The starting design is a nanobody modelled against a DUF2442 domain-containing protein from Actinomycetota, and it sits with all three of its CDRs on loops of the target.

Target sequence: MRSTPLLVSATPTEGYGVHVVFEDGTAGDVDLSYLPDRGGVFAPLQDEEYFGRLRADAEAGTIVWPNDADIAPETLYAHARGRQAATA

Starting design: QVQLVESGGRLVQTGGSLRLSCAASGDTDNIARMGWFRQAPGKEREFVAAIRIFSRRTYYADSVAGRFTISRDNAKNTVALQMNSLKPEDTAIYYCAAKVAKPDGDAYDYWGQGTQVTVSS

The two are predicted to dock like this:
């Protein structure tokens, strides 16, 4: 039924980069620099310090920022798999 | 500044199905979650289901888990509640609610007018 594993950890790296780890062991660095341009709930992310206040939220199964904005975990997982193949 | 309009409530038989819809309009860019609550006669309003707009993570009250499904329709700010295997105890006014993205905000900020669902024996 559910095809995307839950997010276990998310650690800001540089700029808008985040190292993510999923419950199935998949891990990688993802670039989230596209989010601030989407506006709305993501507008505060133009501040990189605010961006870094993200957390891996067990309830949501993905990255959540302090204003309760989140993103599709499938996007993170797909990027981590592609990036993992290049970096891992 | 956000208007929520529910639709779809009506009389159905026990065991039947019903789909509720909620359209959000106005200043919707900051909505982070939408959900459904219900209130039966003589009872407190209770949580039914919610969905996070961007991750689409869903949440259900135990009393409806496995029978009800919340989803986003094709429009970004429109959600639906598919209710299957309806029981008389599901009879209630169903309210759509929206929570904006803001620091320290836990309560739902906007509420619709409600739509009556009646499940007959």
């Amino acid at each position: 039924m559910r095809s995307t594993p839950l997010l276990v950890s998310a650690t800001p790296t540089e700029g808008y980069g985040v190292h993510v780890v999923f419950e199935d062991g998949t891990a990688g660095d993802v670039d989230l620099s596209y989010l601030p341009d989407r506006g709305g709930v993501f507008a505060p992310l133009q501040d990189e310090e605010y961006f870094g206040r993200l957390r891996a939220d067990a309830e949501a199964g993905t990255i959540v920022w302090p204003n309760d904005a989140d993103i599709a975990p499938e996007t993170l997982y797909a990027h981590a798999r592609g990036r993992q193949a290049a970096t891992a | 500044q956000v208007q929520l309009v529910e639709s779809g409530g009506r009389l159905v038989q026990t065991g039947g199905s019903l789909r509720l819809s909620c359209a959000a309009s106005g200043d919707t860019d900051n909505i982070a979650r939408m959900g459904w609550f219900r209130q039966a006669p003589g009872k407190e309003r209770e949580f039914v289901a919610a969905i996070r707009i961007f991750s689409r993570r869903t949440y259900y009250a135990d009393s409806v888990a496995g029978r009800f499904t919340i989803s986003r329709d094709n429009a970004k700010n429109t959600v639906a509640l598919q209710m299957n295997s309806l029981k008389p105890e599901d009879t209630a006014i169903y309210y759509c609610a929206a929570k904006v993205a803001k620091p320290d905000g836990d309560a739902y900020d906007y509420w619709g007018q409600g739509t009556q669902v009646t499940v007959s024996s």

Residues are numbered sequentially along each chain, not by an antibody scheme. In the binder's CDR1, Asp29 forms a backbone hydrogen bond with target Val41, and Arg33 forms a salt bridge with target Asp68. In CDR2, Arg52 and Ser55 engage the target's acidic Asp68 and Asp70 patch, Phe54 rests on target Val41 and Phe42, and Arg57 and Tyr59 meet the target loop carrying Glu59 and Ala60. CDR3 reaches target Asn67 through Ala101 and Lys102. All structures and binding effects described here are computed predictions rather than measurements.

Trial 1 makes S55M in CDR2, where the serine hydrogen-bonds to target Asp70 through both backbone and hydroxyl. The predicted outcome is a large loss of affinity relative to the starting design. The variant has no reliable pose, but methionine lacks the hydroxyl and may be too long for this polar site.

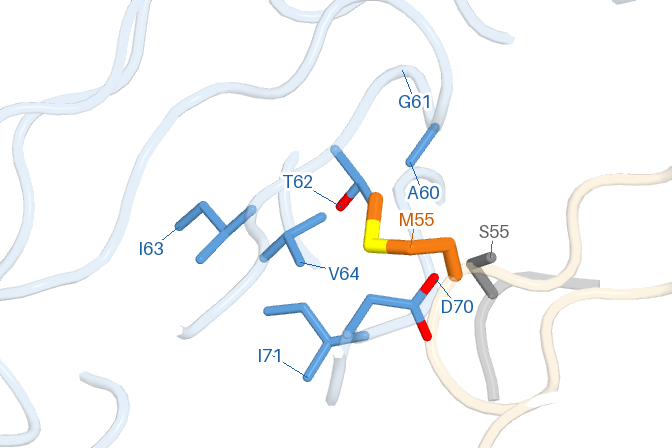
The S55M variant is laid onto the earlier pose near target Thr62, Val64 and Asp70, with the old side chain gray, the new one orange and target residues blue. In every panel, a dashed line is a polar contact in that particular model; the text goes by what most predictions agree on, which may be fewer bonds.

Trial 2, R57W, replaces a CDR2 arginine that hydrogen-bonds to the backbone of target Glu59 and lies against target Ala60. In the prediction, the mutant looks like a long step backward. Its placement is uncertain, so no new contacts can be assigned. The bulky, rigid indole may be hard to accommodate beside this loop.

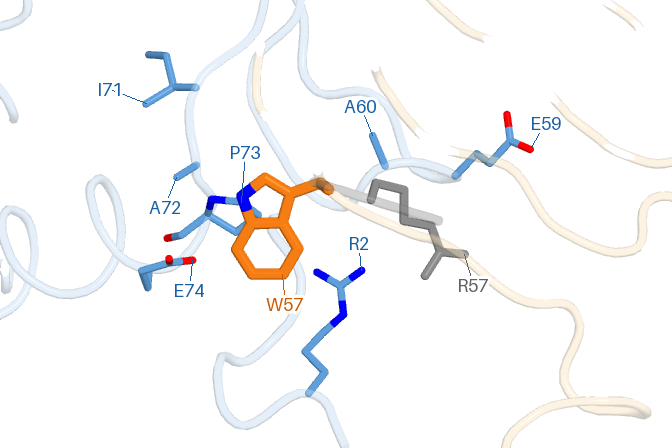
R57W is shown with target Glu59, Ala60 and Ile71 through Glu74.

Trial 3, F54L, changes the CDR2 ring that rests on target Val41 and Phe42. In this variant, modelled binding is weaker than in the starting design. Leucine keeps target Phe42 but trades Val41 for Asp70, which suggests that it covers the hydrophobic patch less well than a broad aromatic ring.

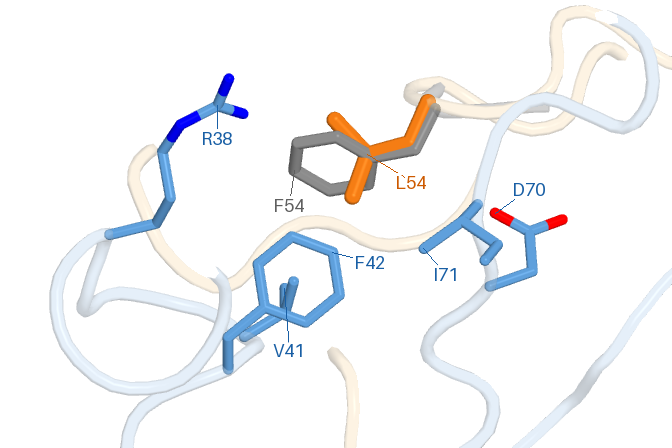
F54L is shown with target Val41, Phe42 and Asp70.

Trial 4, S55Q, returns to the serine that bonds to target Asp70. The mutation leaves the nanobody a weaker predicted binder, and no dependable pose emerges. Glutamine can donate hydrogen bonds, so polarity alone seems insufficient, and serine's short reach probably matters.

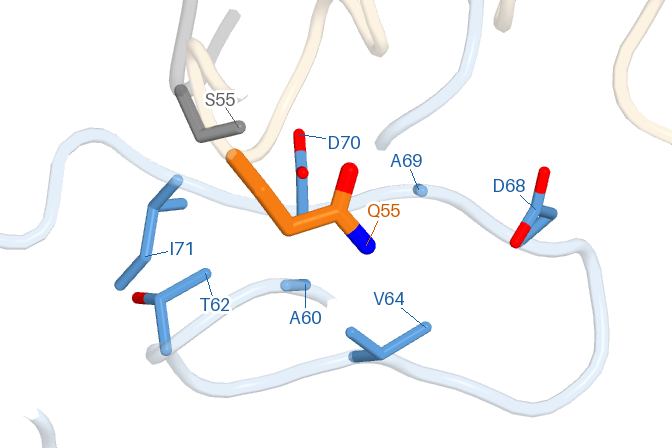
The S55Q variant is laid onto the earlier pose near target Val64, Asp68 and Asp70.

Trial 5, D29L, alters the CDR1 residue whose backbone pairs with that of target Val41. Put simply, the binder is expected to hold about as tightly as before, and the mutation is not kept. Leucine makes the same hydrogen bond, which needs no side-chain atoms and likely explains the tolerance.

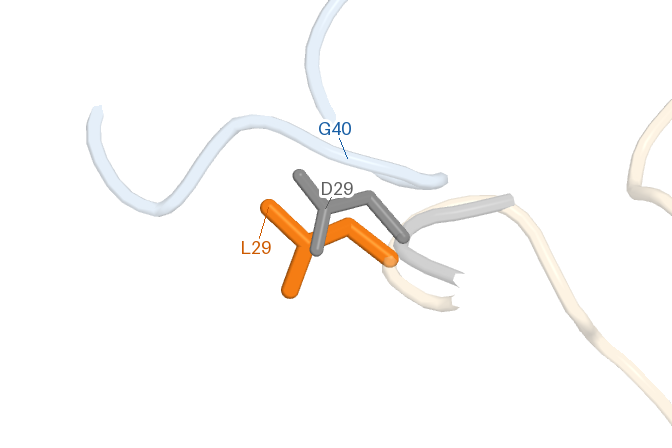
D29L is shown beside target Gly40.

Trial 6, A101L, enlarges a CDR3 alanine nestled against target Val41 and Asn67. The predicted result is a large drop in affinity. The variant cannot be placed with confidence, though a plausible reading is that the space fits a methyl group and little more.

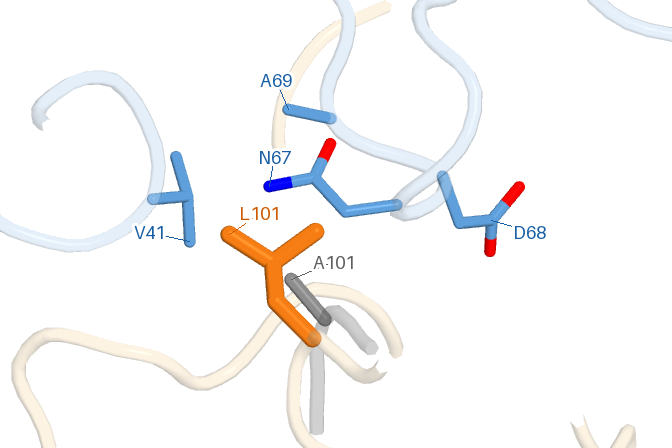
The A101L variant is laid onto the earlier pose near target Val41, Asn67 and Asp68.

Trial 7, R52Y, replaces the CDR2 arginine that forms salt bridges with target Asp68 and Asp70, bonds to the Asp68 backbone and lies against Ala60 and Asp70. The mutant looks like a step backward in predicted binding. The tyrosine hydrogen-bonds to target Asp57 and touches Ala60, Val64, Asp68 and Asp70, and the pose shifts. Binder Ala32 and Arg33 gain packing against target Asp68, and Arg33 pairs with target Asp57. However, binder Asp29 and Ser55 lose their backbone bonds, and binder Phe54 leaves target Phe42. The new contacts apparently do not repay these losses and the missing positive charge.

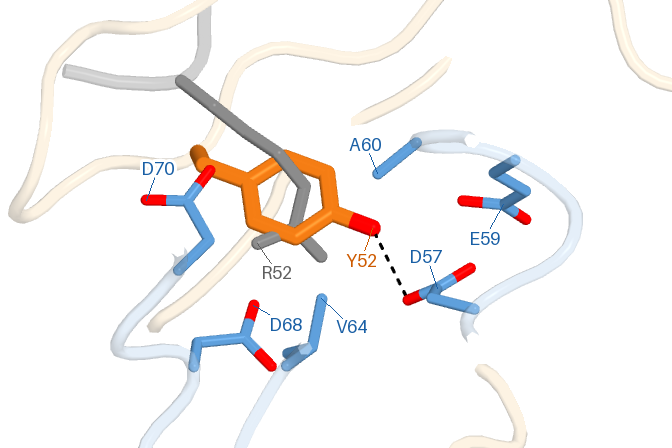
R52Y is shown with target Asp57, Ala60, Val64, Asp68 and Asp70.

Trial 8, R57H, revisits the arginine that contacts target Ala60 and the Glu59 backbone. In this variant, computed binding is stronger than in the starting design, making it the best design so far, and R57H is carried forward. Histidine stays against Ala60 but gives up the hydrogen bond, so the contacts do not explain the gain. Taken with R57W, the result may mean that a compact side chain suits this spot.

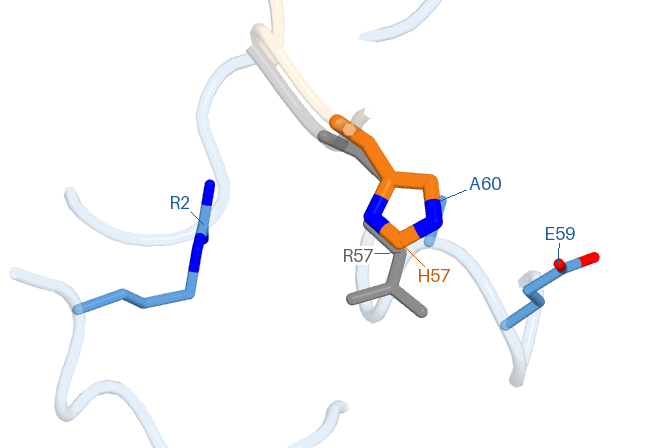
R57H is shown with target Arg2, Glu59 and Ala60.

Trial 9 adds D106S in CDR3, where the aspartate has no consistent contact with the target. The mutation leaves the nanobody a stronger predicted binder, and the double mutant becomes the best design so far. The serine hydrogen-bonds to target Asp68 and packs against it, and neighbouring contacts change too. Binder Pro103 bonds through its backbone to target Tyr50, binder Asp104 forms a salt bridge with target Arg53, and binder Gly105 pairs backbones with target Pro66. Meanwhile, binder Lys99 loses a salt bridge with target Asp68, and binder Lys102 loses its backbone bond to target Asn67. Removing a negative charge near Asp68 probably relieves repulsion and lets CDR3 settle against the target.

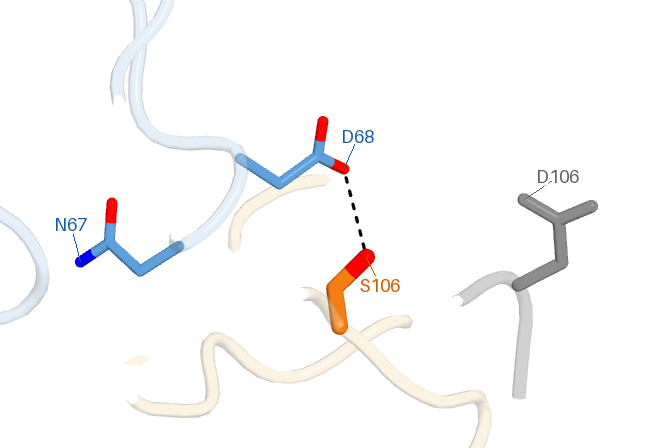
D106S is shown near target Asn67 and Asp68, with the old binder laid onto the new pose.

Trial 10, I31V, shortens a CDR1 residue that only grazes target Val41. In short, the binder is predicted to stick about as well as the best design so far, which stays unchanged. Valine's contact is similarly faint, so the missing methyl group probably contributes little.

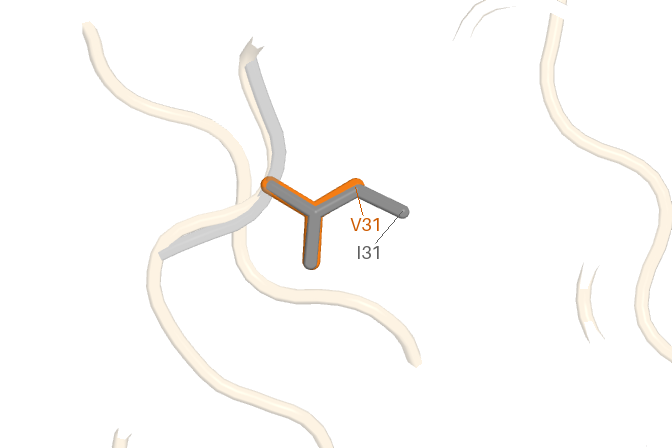
I31V is shown with no target residue close enough to be drawn.

Trial 11 applies F54L to the double mutant, in which the phenylalanine still lies on target Val41 and Phe42. The prediction is a large loss of affinity. Leucine touches only Phe42, and binder Ser55 loses its backbone bond to target Asp70. As in trial 3, contact with Val41 disappears, and here the ring may also help position the adjacent serine.

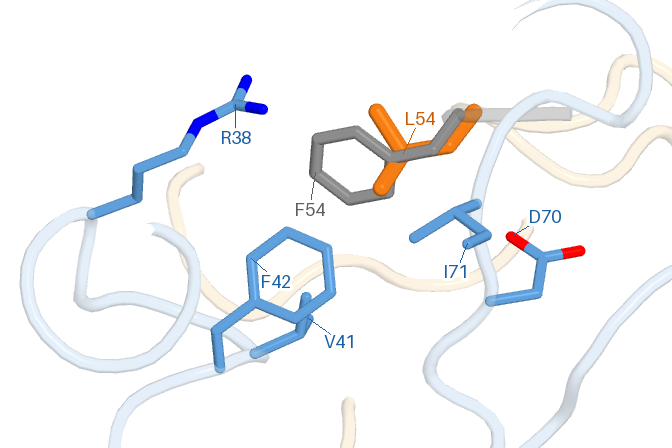
F54L is shown among target Arg38, Val41, Phe42, Asp70 and Ile71.

Trial 12, R52S, replaces the arginine that pairs with target Asp68 and Asp70 and bonds to the Asp68 backbone. As modelled, the mutant looks like a major setback. Serine makes a hydrogen bond to Asp70, but the salt bridges from this position are gone, and binder His57 loses the packing against target Glu59 that it has in the double mutant. Together with R52Y, this points to a need for arginine's charge and reach.

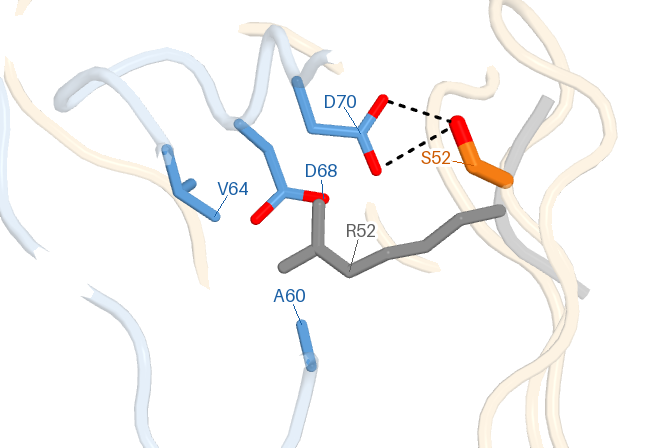
R52S is shown with target Ala60, Val64, Asp68 and Asp70.

Trial 13, Y59W, changes the CDR2 tyrosine that leans on target Glu59. In this variant, predicted binding is far weaker than in the best design so far. No trustworthy pose is available to show why, although the larger ring system may not fit where the tyrosine does.

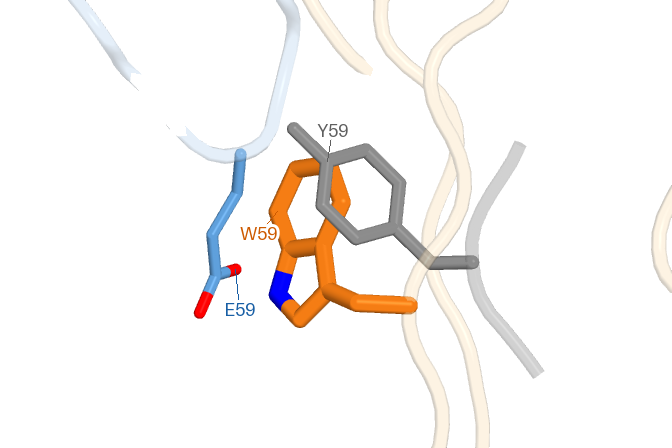
Y59W is shown beside target Glu59.

Trial 14 applies D29L to the double mutant, whose aspartate retains the backbone bond to target Val41. The mutation leaves a roughly equal predicted binder and is not kept. The bond persists and binder Asn30 gains contact with target Gly40, apparently to little effect.

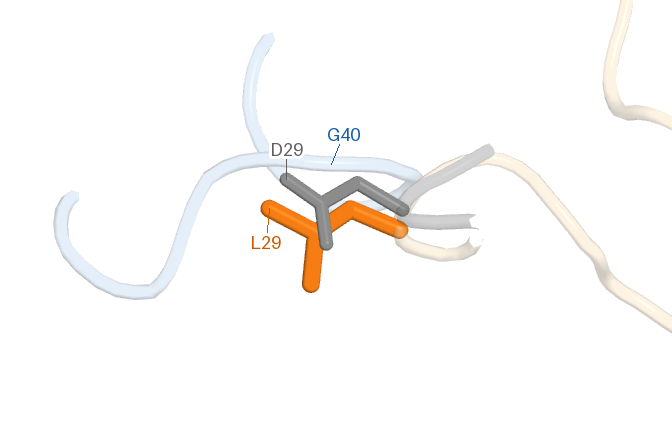
D29L is shown next to target Gly40.

Trial 15, D29N, swaps the same aspartate, paired with target Val41, for its neutral amide counterpart. Put simply, the binder is expected to stick much as before, and the best design so far stands. Asparagine preserves the backbone bond, suggesting that charge is unimportant here.

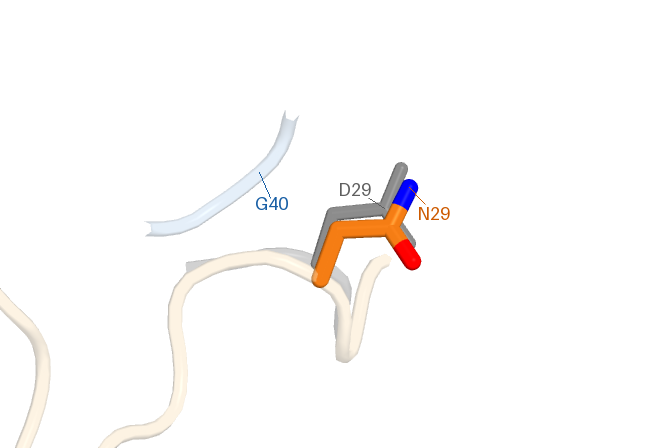
D29N is shown with target Gly40.

Trial 16, D29S, puts a small hydroxyl side chain on this backbone partner of target Val41. The predicted outcome is essentially no change in affinity, and the mutation is not kept. The backbone bond remains, and binder Asn30 again touches target Gly40. All the substitutions tried here are consistent with a position that works through its main chain.

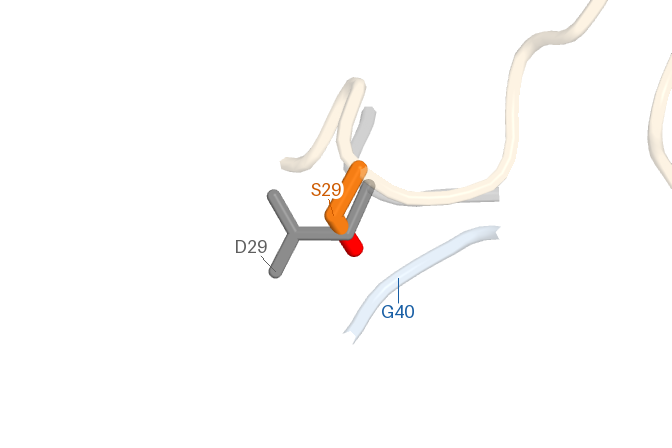
D29S is shown near target Gly40.

The best design overall carries R57H and D106S. It is predicted to bind far better than the starting design, and its interface is modelled with confidence.

Final design: QVQLVESGGRLVQTGGSLRLSCAASGDTDNIARMGWFRQAPGKEREFVAAIRIFSRHTYYADSVAGRFTISRDNAKNTVALQMNSLKPEDTAIYYCAAKVAKPDGSAYDYWGQGTQVTVSS

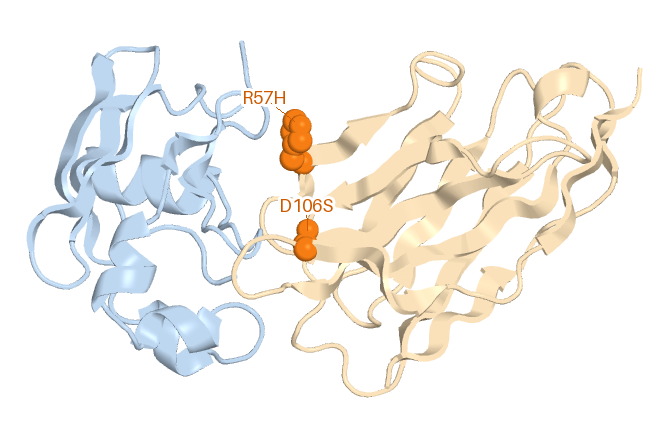
The whole final complex is shown with the target pale blue, the binder pale orange and the side chains changed by R57H and D106S as orange spheres.

The predictions favor a binder that meets target Asp68 and Asp70 with positive charge and short hydrogen-bond donors, supplied here by Arg52, Ser55, Ser106 and the untested Arg33. They also favor binder Phe54 over the target's Val41 and Phe42, a small Ala101 against target Val41 and Asn67, and His57 and Tyr59 along the target's Glu59 and Ala60. With serine at binder position 106, CDR3 also reaches target Tyr50, Arg53 and Pro66. Binder position 29 accepts varied side chains while keeping its backbone bond, and position 31 accepts valine. On the binder, the predictions argue against longer side chains at 55 or 101, tryptophan at 57 or 59, leucine at 54, loss of the arginine at 52, and an aspartate at 106 near the target's acidic patch.